Substitutions in a minibinder against an Oscillospiraceae HIT family protein

The starting design is a 70-residue minibinder with three helices, and the prediction cannot place it reliably on its target, a HIT family protein from Oscillospiraceae. All structures and binding outcomes here come from computer modelling; none was measured in the lab.

Target sequence (possibly one domain of the protein): MKSAEPCMYCQEDNRLCELMLKVAKLDTSTVYLYRETSYPGRCVLAVNRHVHKLTELSEEERNGLFREVTLVAGAIISLYGPQHMNYLILGDKSPHLHVHLVPKYQDGKDWGSVFQMMPSPSKFLEDQEYSRQIALLRQELMGS

Starting binder: GRREELIQSALELADDFINRHSPEELVQLARDYAEALRERNPDLFEDEEDFEEIFEEAAAEIREYARRRR

A model of the two together, with the target as the first chain:
């Protein structure tokens, strides 16, 4: 019998933790804050069920996913003040269905161009600042 | 209840950083997290003593968690 793939989103192992930090588990997806900070506030939403394609989602899951994308985008806008959000679904190398939410700033990186999936040079924050941003994002998403 | 939810979220935060920090460093990160929550939403805690009681409970949980995971 073919076992489930050792997917980093399913395992939430060190591979995932090196790229992003868990913010909140929502009804349909789990929200992560991306560690690389060239686009401050960049998040990833990964669907809570191991599926690869949008076409594998039920209608309720599709509606739930985009409701949550909208909710998280609102939180990012409130906290970080970007001028525009970019949204990207890929999966060639990491097929567990996930959505990148990438804030863009007029005076920031790649305004008017496609964002870089893995920016070079990479920028990171101190862990204290990640801790603070996670708290603020959680409050925006969950209320008090 | 909400106290349990706050403590659980601090534990989840600690888990994200467990491989990079000592237990006391994890407790400090959790304190920074809890302070950010309080600054954003002061009504989560009745006063300073309430905050310290909840935080010390979370800190104890984090220390125990880190001990078991190491």

Each mutant is made from and compared with the incumbent, meaning the best design up to that point. Substitutions are always in the binder.

1. The first mutant changes L to Q at position 13, in helix 1, and L to E at position 44, in a loop. It is predicted to bind worse, so the starting design stays. Both substitutions trade a hydrophobic side chain for a polar one, but neither design docks convincingly, so there are no contacts to explain the difference.

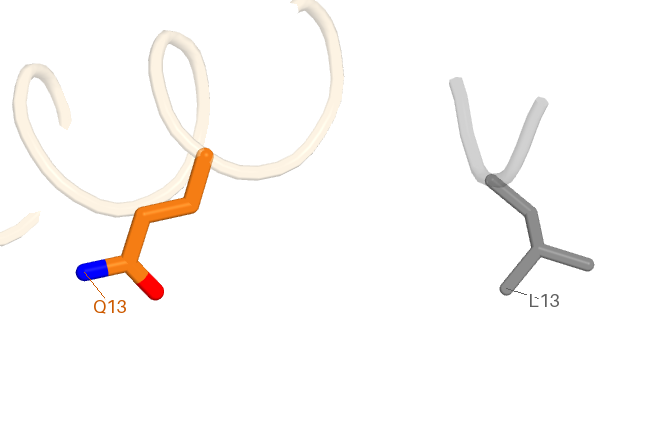
L to Q at position 13, with the old binder laid onto the new pose and no target residue near enough to draw; close-ups show old side chains in gray, new ones in orange and target residues in blue. Each close-up shows one of several predicted models, with close polar atoms joined by dashes; only those that persist from model to model count as bonds in the text.

2. Changing D to N at position 16, in helix 1, and Y to F at position 33, in helix 2, gives much higher predicted affinity. A defined pose now appears. N16 lies against target strand residues L21 and K22 and hydrogen-bonds to the K22 backbone, while F33 rests on I134, A135 and R138 of a target helix. An amide can donate a hydrogen bond where a carboxylate cannot, and a ring without a hydroxyl is easier to bury, so either substitution could be responsible. Both carry forward.

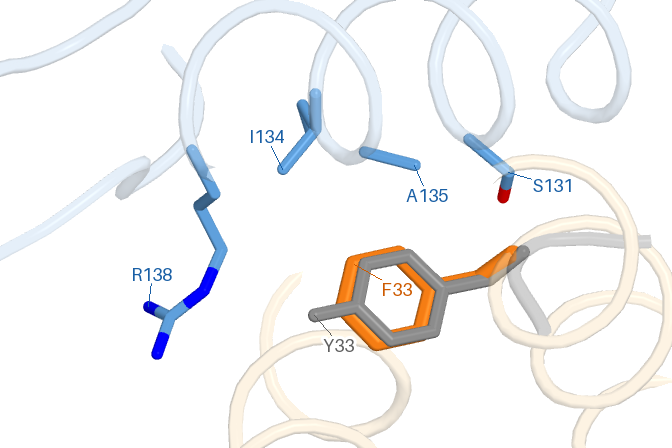
Y to F at position 33, with target S131, I134, A135 and R138.

3. With D to I at position 32, in helix 2, the mutant is expected to be a stronger binder, and it becomes the incumbent. D32 only grazed target Q128, whereas I32 sits against both Q128 and R132. These polar residues have hydrocarbon stems, which probably suit a branched nonpolar neighbour better than a short acid. Elsewhere, binder R20 switches its salt bridge from target D127 to E18.

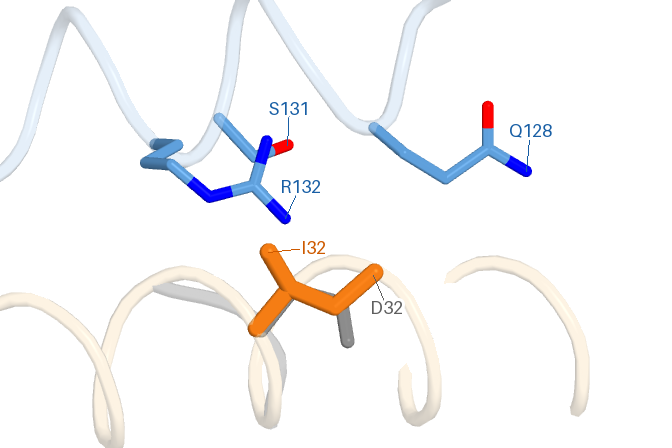
D to I at position 32, with target Q128, S131 and R132.

4. This mutant has N to Q at position 16, F to N at position 17 and N to S at position 19. Predicted affinity is far lower, and all three are dropped. The pose becomes uncertain. In the incumbent, besides N16's hold on the strand, F17 touches target L21, D127 and Y130, and loop residue N19 hydrogen-bonds to target N14. Losing a ring that bridges the target's strand and helix is a plausible cause, though it is not tested alone.

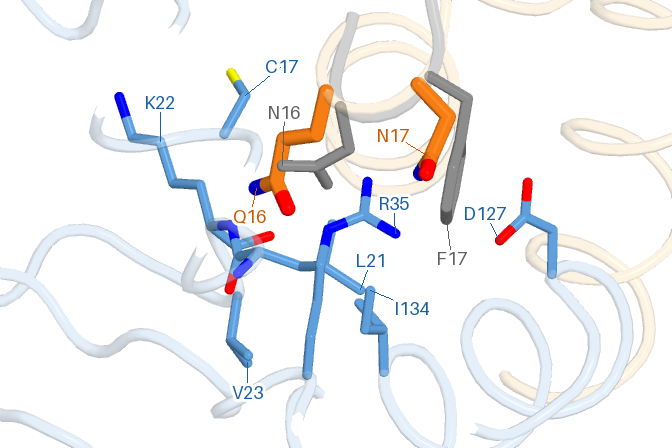
N to Q at position 16 and F to N at position 17, laid onto the earlier design's pose near target L21, K22, D127 and I134.

5. L to M at position 13, paired with N to Q at position 16, is predicted to bind much worse and is not kept. L13 touches target S131 and I134, but M13 reaches only S131. Q16 keeps the L21 and K22 contacts and the backbone hydrogen bond, so having that bond is not enough. Binder E12 also loses its salt bridge to target R138, and binder R20 comes off target R35. Either new side chain might be disturbing the fit of helix 1.

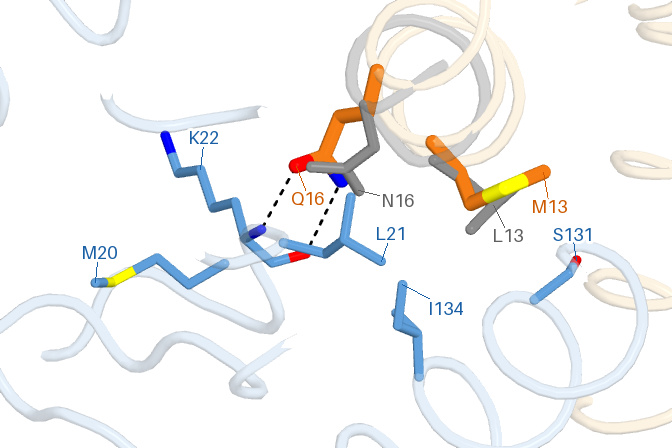
N to Q at position 16 and L to M at position 13, with target L21, K22, S131 and I134.

6. Next come R to P at position 20, in the loop after helix 1, and F to K at position 33. The mutant is expected to be a far weaker binder, and the incumbent stands. No reliable placement remains. R20 had paired with target E18 while lying against the like-charged R35; proline removes that charge and restricts the backbone. Lysine would put a charge where F33 covered target I134 and A135, beside the positive R138. Either could account for the loss.

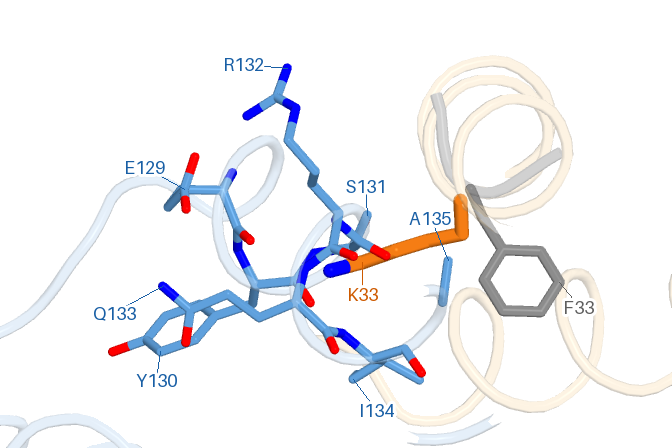
F to K at position 33, laid onto the earlier design's pose near target Y130, S131, I134 and A135.

7. Helix 1 takes S to H at position 9, E to R at position 12 and N to H at position 16. Predicted affinity falls steeply, so the mutant is discarded. Its position on the target is unresolved. S9 had hydrogen-bonded to target R138, and E12 had formed a salt bridge with it. R12 could repel that arginine, and H16 may fit the strand poorly, but the effects cannot be separated.

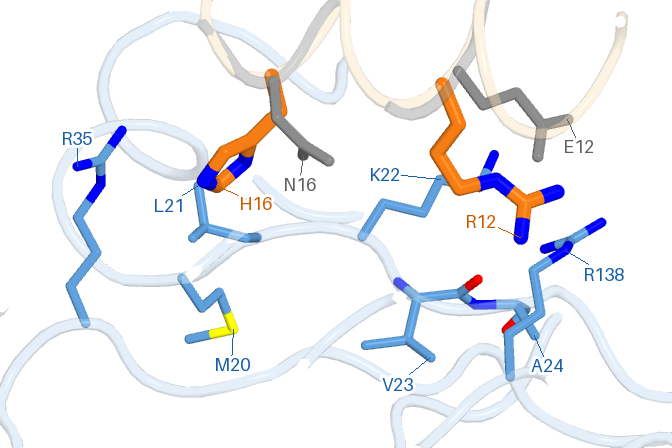
N to H at position 16 and E to R at position 12, laid onto the earlier design's pose near target L21, K22 and R138.

8. With H to Y at loop position 21 and L to F at position 37, in helix 2, the design is predicted to bind far worse and is set aside. Y21 keeps the histidine's hydrogen bond to target D127 and also leans on that residue. F37 retains target Q139 but loses A135. Binder I32 and N41 gain contacts with target S131 and Q139 respectively, yet binder F17 leaves target Y130, and R20 loses target E18 and R35. The bulkier side chains may be unsettling their neighbours.

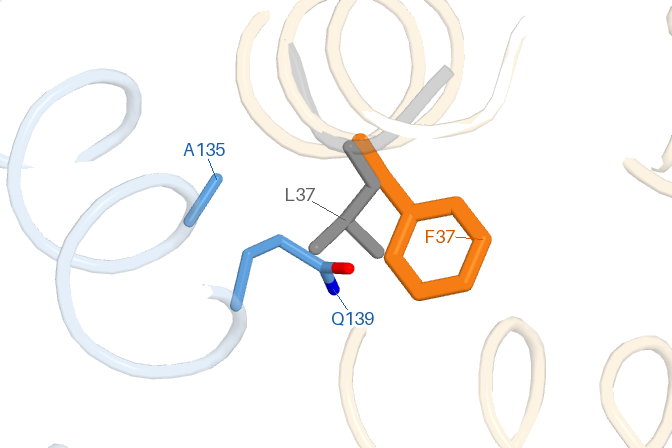
L to F at position 37, with target A135 and Q139.

9. This mutant combines N to H at position 19, E to Q at position 48 and R to Q at position 70. Predicted affinity is higher, and all three join the incumbent. H19 rests against target N14, where N19 had made a hydrogen bond, and binder R20 moves its salt bridge from target E18 back to D127. Position 48, in helix 3, and position 70, at the chain's end, have no consistent target contact before or after. H19 is the only substitution at the interface, but that does not establish it as the cause.

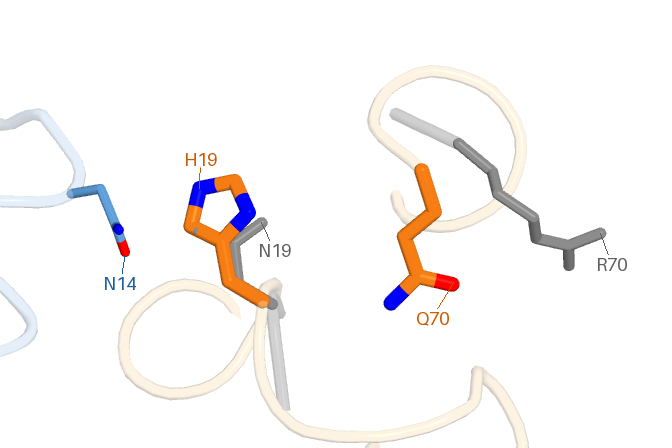
N to H at position 19 and R to Q at position 70, with target N14.

10. A to G at position 30, R to K at position 40 and R to K at position 69 together leave predicted affinity about the same, so the incumbent stays. In helix 2, K40 preserves the arginine's contacts with target L136 and Q139 and its salt bridge to E140, and also lies against E140. Position 30, in the same helix, and position 69, in helix 3, stay out of the interface.

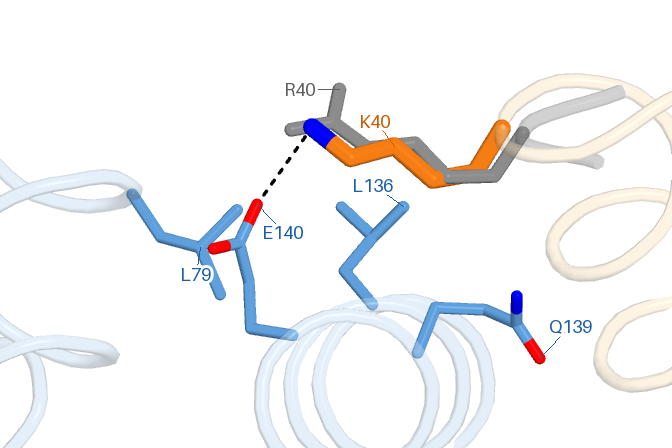
R to K at position 40, with target L79, L136, Q139 and E140.

11. On its own, R to K at position 40 is predicted to bind about as well as the incumbent and is not adopted. Lysine again lies along target L136 and Q139 and pairs with E140. A long stem ending in a positive charge seems sufficient here.

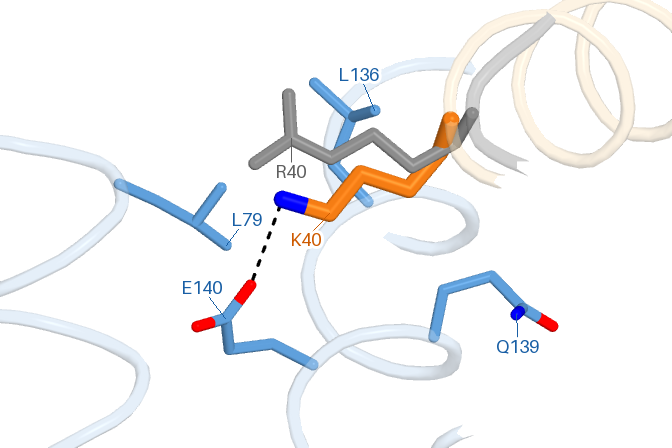
R to K at position 40 as a single substitution, with target L79, L136, Q139 and E140.

12. The pairing of E to R at position 12 with L to Q at position 13 is expected to be a much weaker binder and goes no further. The model can no longer settle on a pose. The substitutions reverse the charge facing target R138 and put an amide where leucine covered target S131 and I134. Both look unfavorable, though neither is isolated.

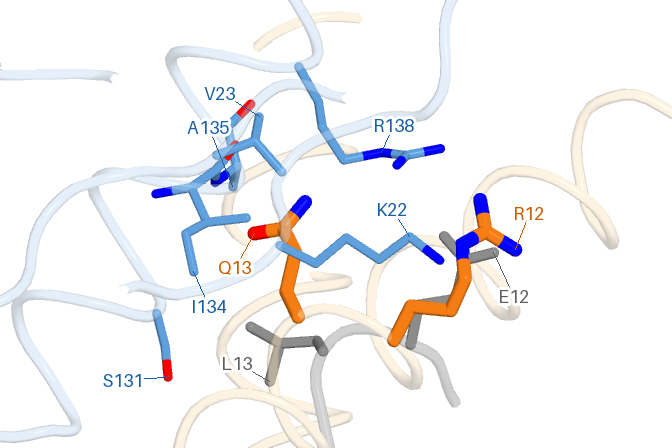
L to Q at position 13 and E to R at position 12, laid onto the earlier design's pose near target S131, I134 and R138.

13. R to K at position 69, alone, makes essentially no difference to predicted affinity, and R69 stays. Neither side chain engages the target consistently, and the charge is conserved.

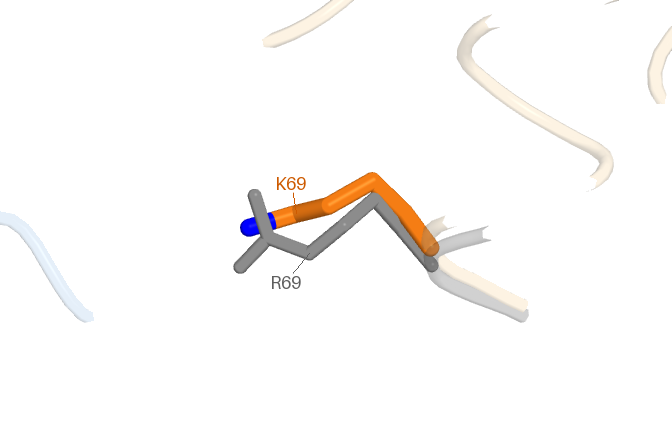
R to K at position 69, with no target residue near enough to draw.

14. With S to Y at position 9, the mutant is expected to be about as strong a binder as the incumbent, which remains in place. The serine's hydrogen bond to target R138 gives way to a ring lying against the same residue. Aromatic rings often sit well on arginine, so one interaction may be compensating for the other.

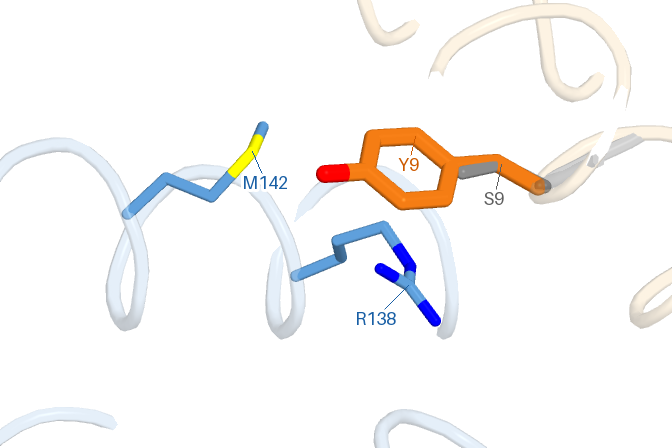
S to Y at position 9, with target R138 and M142.

15. N to A at position 16, by itself, is predicted to bind far worse, and N16 is retained. Alanine still touches target L21 but loses K22 and the backbone hydrogen bond. Binder L13 also leaves target S131, and R20 swaps target D127 for E18. New contacts from binder H19 to target C17 and from binder L29 to target S131, the latter a backbone hydrogen bond, do not compensate. This isolates position 16 as important. Since glutamine kept the hydrogen bond in mutant 5 without rescuing that design, asparagine's exact reach may matter too.

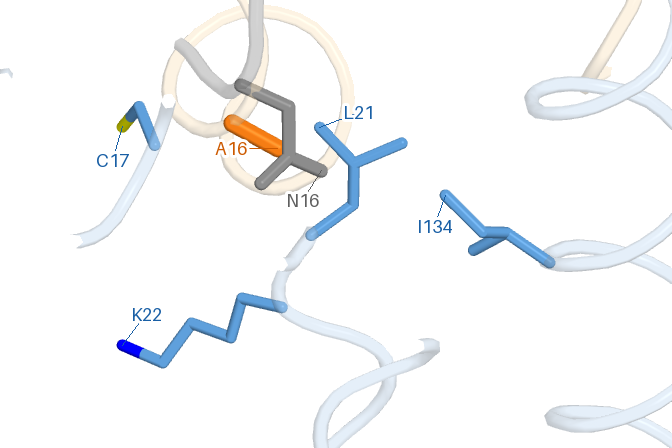
N to A at position 16, with target C17, L21, K22 and I134.

16. This mutant carries S to D at position 9, R to Y at position 40 and E to A at position 56. Its predicted affinity is much lower, and it is discarded. The binder shifts on the target: D9 forms no lasting contact despite having a charge opposite to target R138, Y40 loses the arginine's hold on target L136, Q139 and E140, and binder R20 leaves target R35. A56, in the previously uninvolved helix 3, now meets target R15 and L19. Losing the charge at position 40 may contribute, but the shift obscures the individual effects.

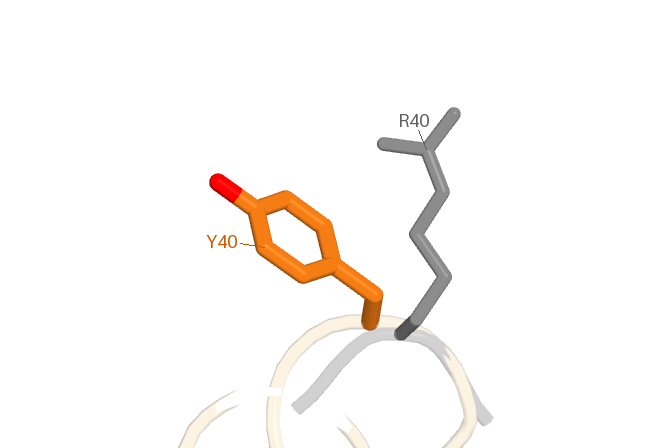
R to Y at position 40, with the old binder laid onto the new pose and no target residue near enough to draw.

17. A to V at position 60, together with R to K at position 69, is predicted to bind much as the incumbent does and is not carried forward. Both sit in helix 3 and make no regular contact with the target in either design, which fits the unchanged result.

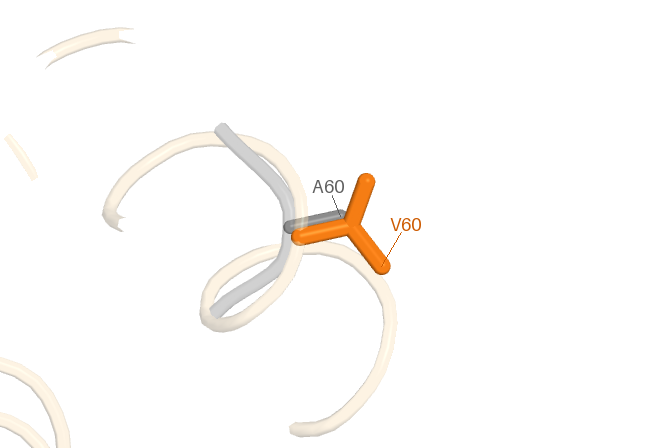
A to V at position 60, with no target residue near enough to draw.

18. Changing N to W at position 16, F to Y at position 17 and R to T at position 40 is expected to give a far weaker binder, so the incumbent holds. The docking becomes unreliable. Tryptophan is much bulkier than the asparagine at target L21 and K22, tyrosine adds a hydroxyl to the ring between target L21 and Y130, and threonine cannot form a salt bridge with target E140. Any of these could contribute.

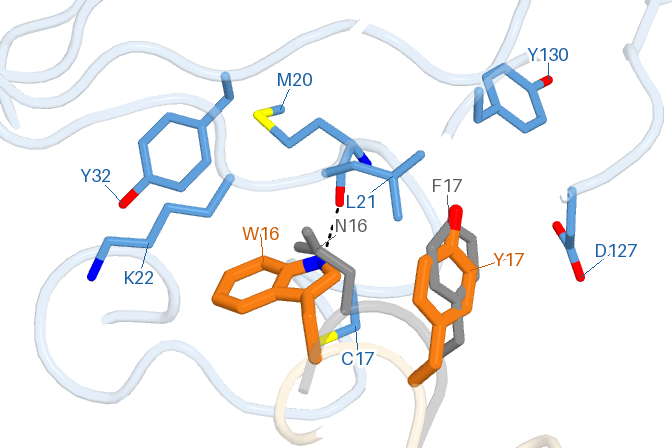
N to W at position 16 and F to Y at position 17, laid onto the earlier design's pose near target L21, K22, D127 and Y130.

The best design overall is mutant 9, which has a confidently modelled interface and is predicted to bind far better than the start. It carries N16 and F33 from mutant 2, I32 from mutant 3, and its own H19, Q48 and Q70.

Final binder: GRREELIQSALELADNFIHRHSPEELVQLARIFAEALRERNPDLFEDQEDFEEIFEEAAAEIREYARRRQ

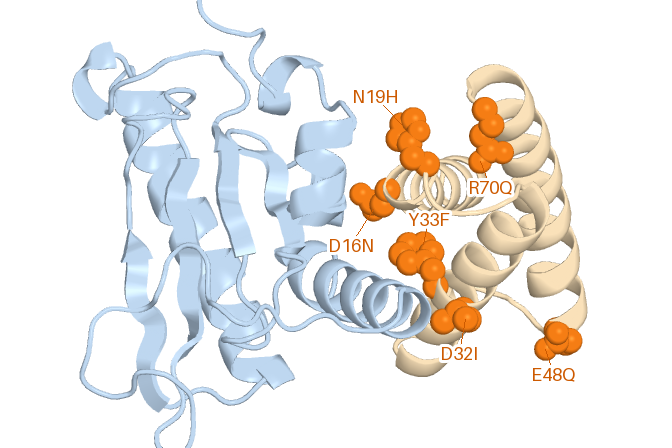
The final complex, with the target in pale blue, the binder in pale orange and the side chains that differ from the start as orange spheres.

The predictions favor a binder that lays two helices along the target's D127 to E140 helix while reaching its strand at L21 and K22. On binder helix 1, they favor asparagine at position 16 to hydrogen-bond with the target's K22 backbone; every replacement tried came in a design with much lower predicted affinity. Around it sit hydrophobic L13 and F17, covering target I134, L21 and Y130, and acidic E12, opposite target R138. Position 9 accepts serine or tyrosine. In the following loop, H19 meets target N14, while R20 and H21 offer polar partners to target D127.

On helix 2, they favor nonpolar side chains: L29, I32, F33, A36 and L37 cover the target from D127 to R138, with isoleucine over aspartate at position 32 the one gain traced to a single substitution. Position 40 suits a long, positive side chain, arginine or lysine, for target E140, and N41 rests on target Q139. Helix 3 stays off the interface and tolerates conservative changes at positions 60 and 69.

The predictions argue against shrinking position 16 to alanine. Less firmly, because these changes came in combinations, they argue against larger residues there, positive charge at 12 or 33, polar replacements at 13 or 17, proline at 20, extra bulk at 21 and 37, and loss of the charge at 40.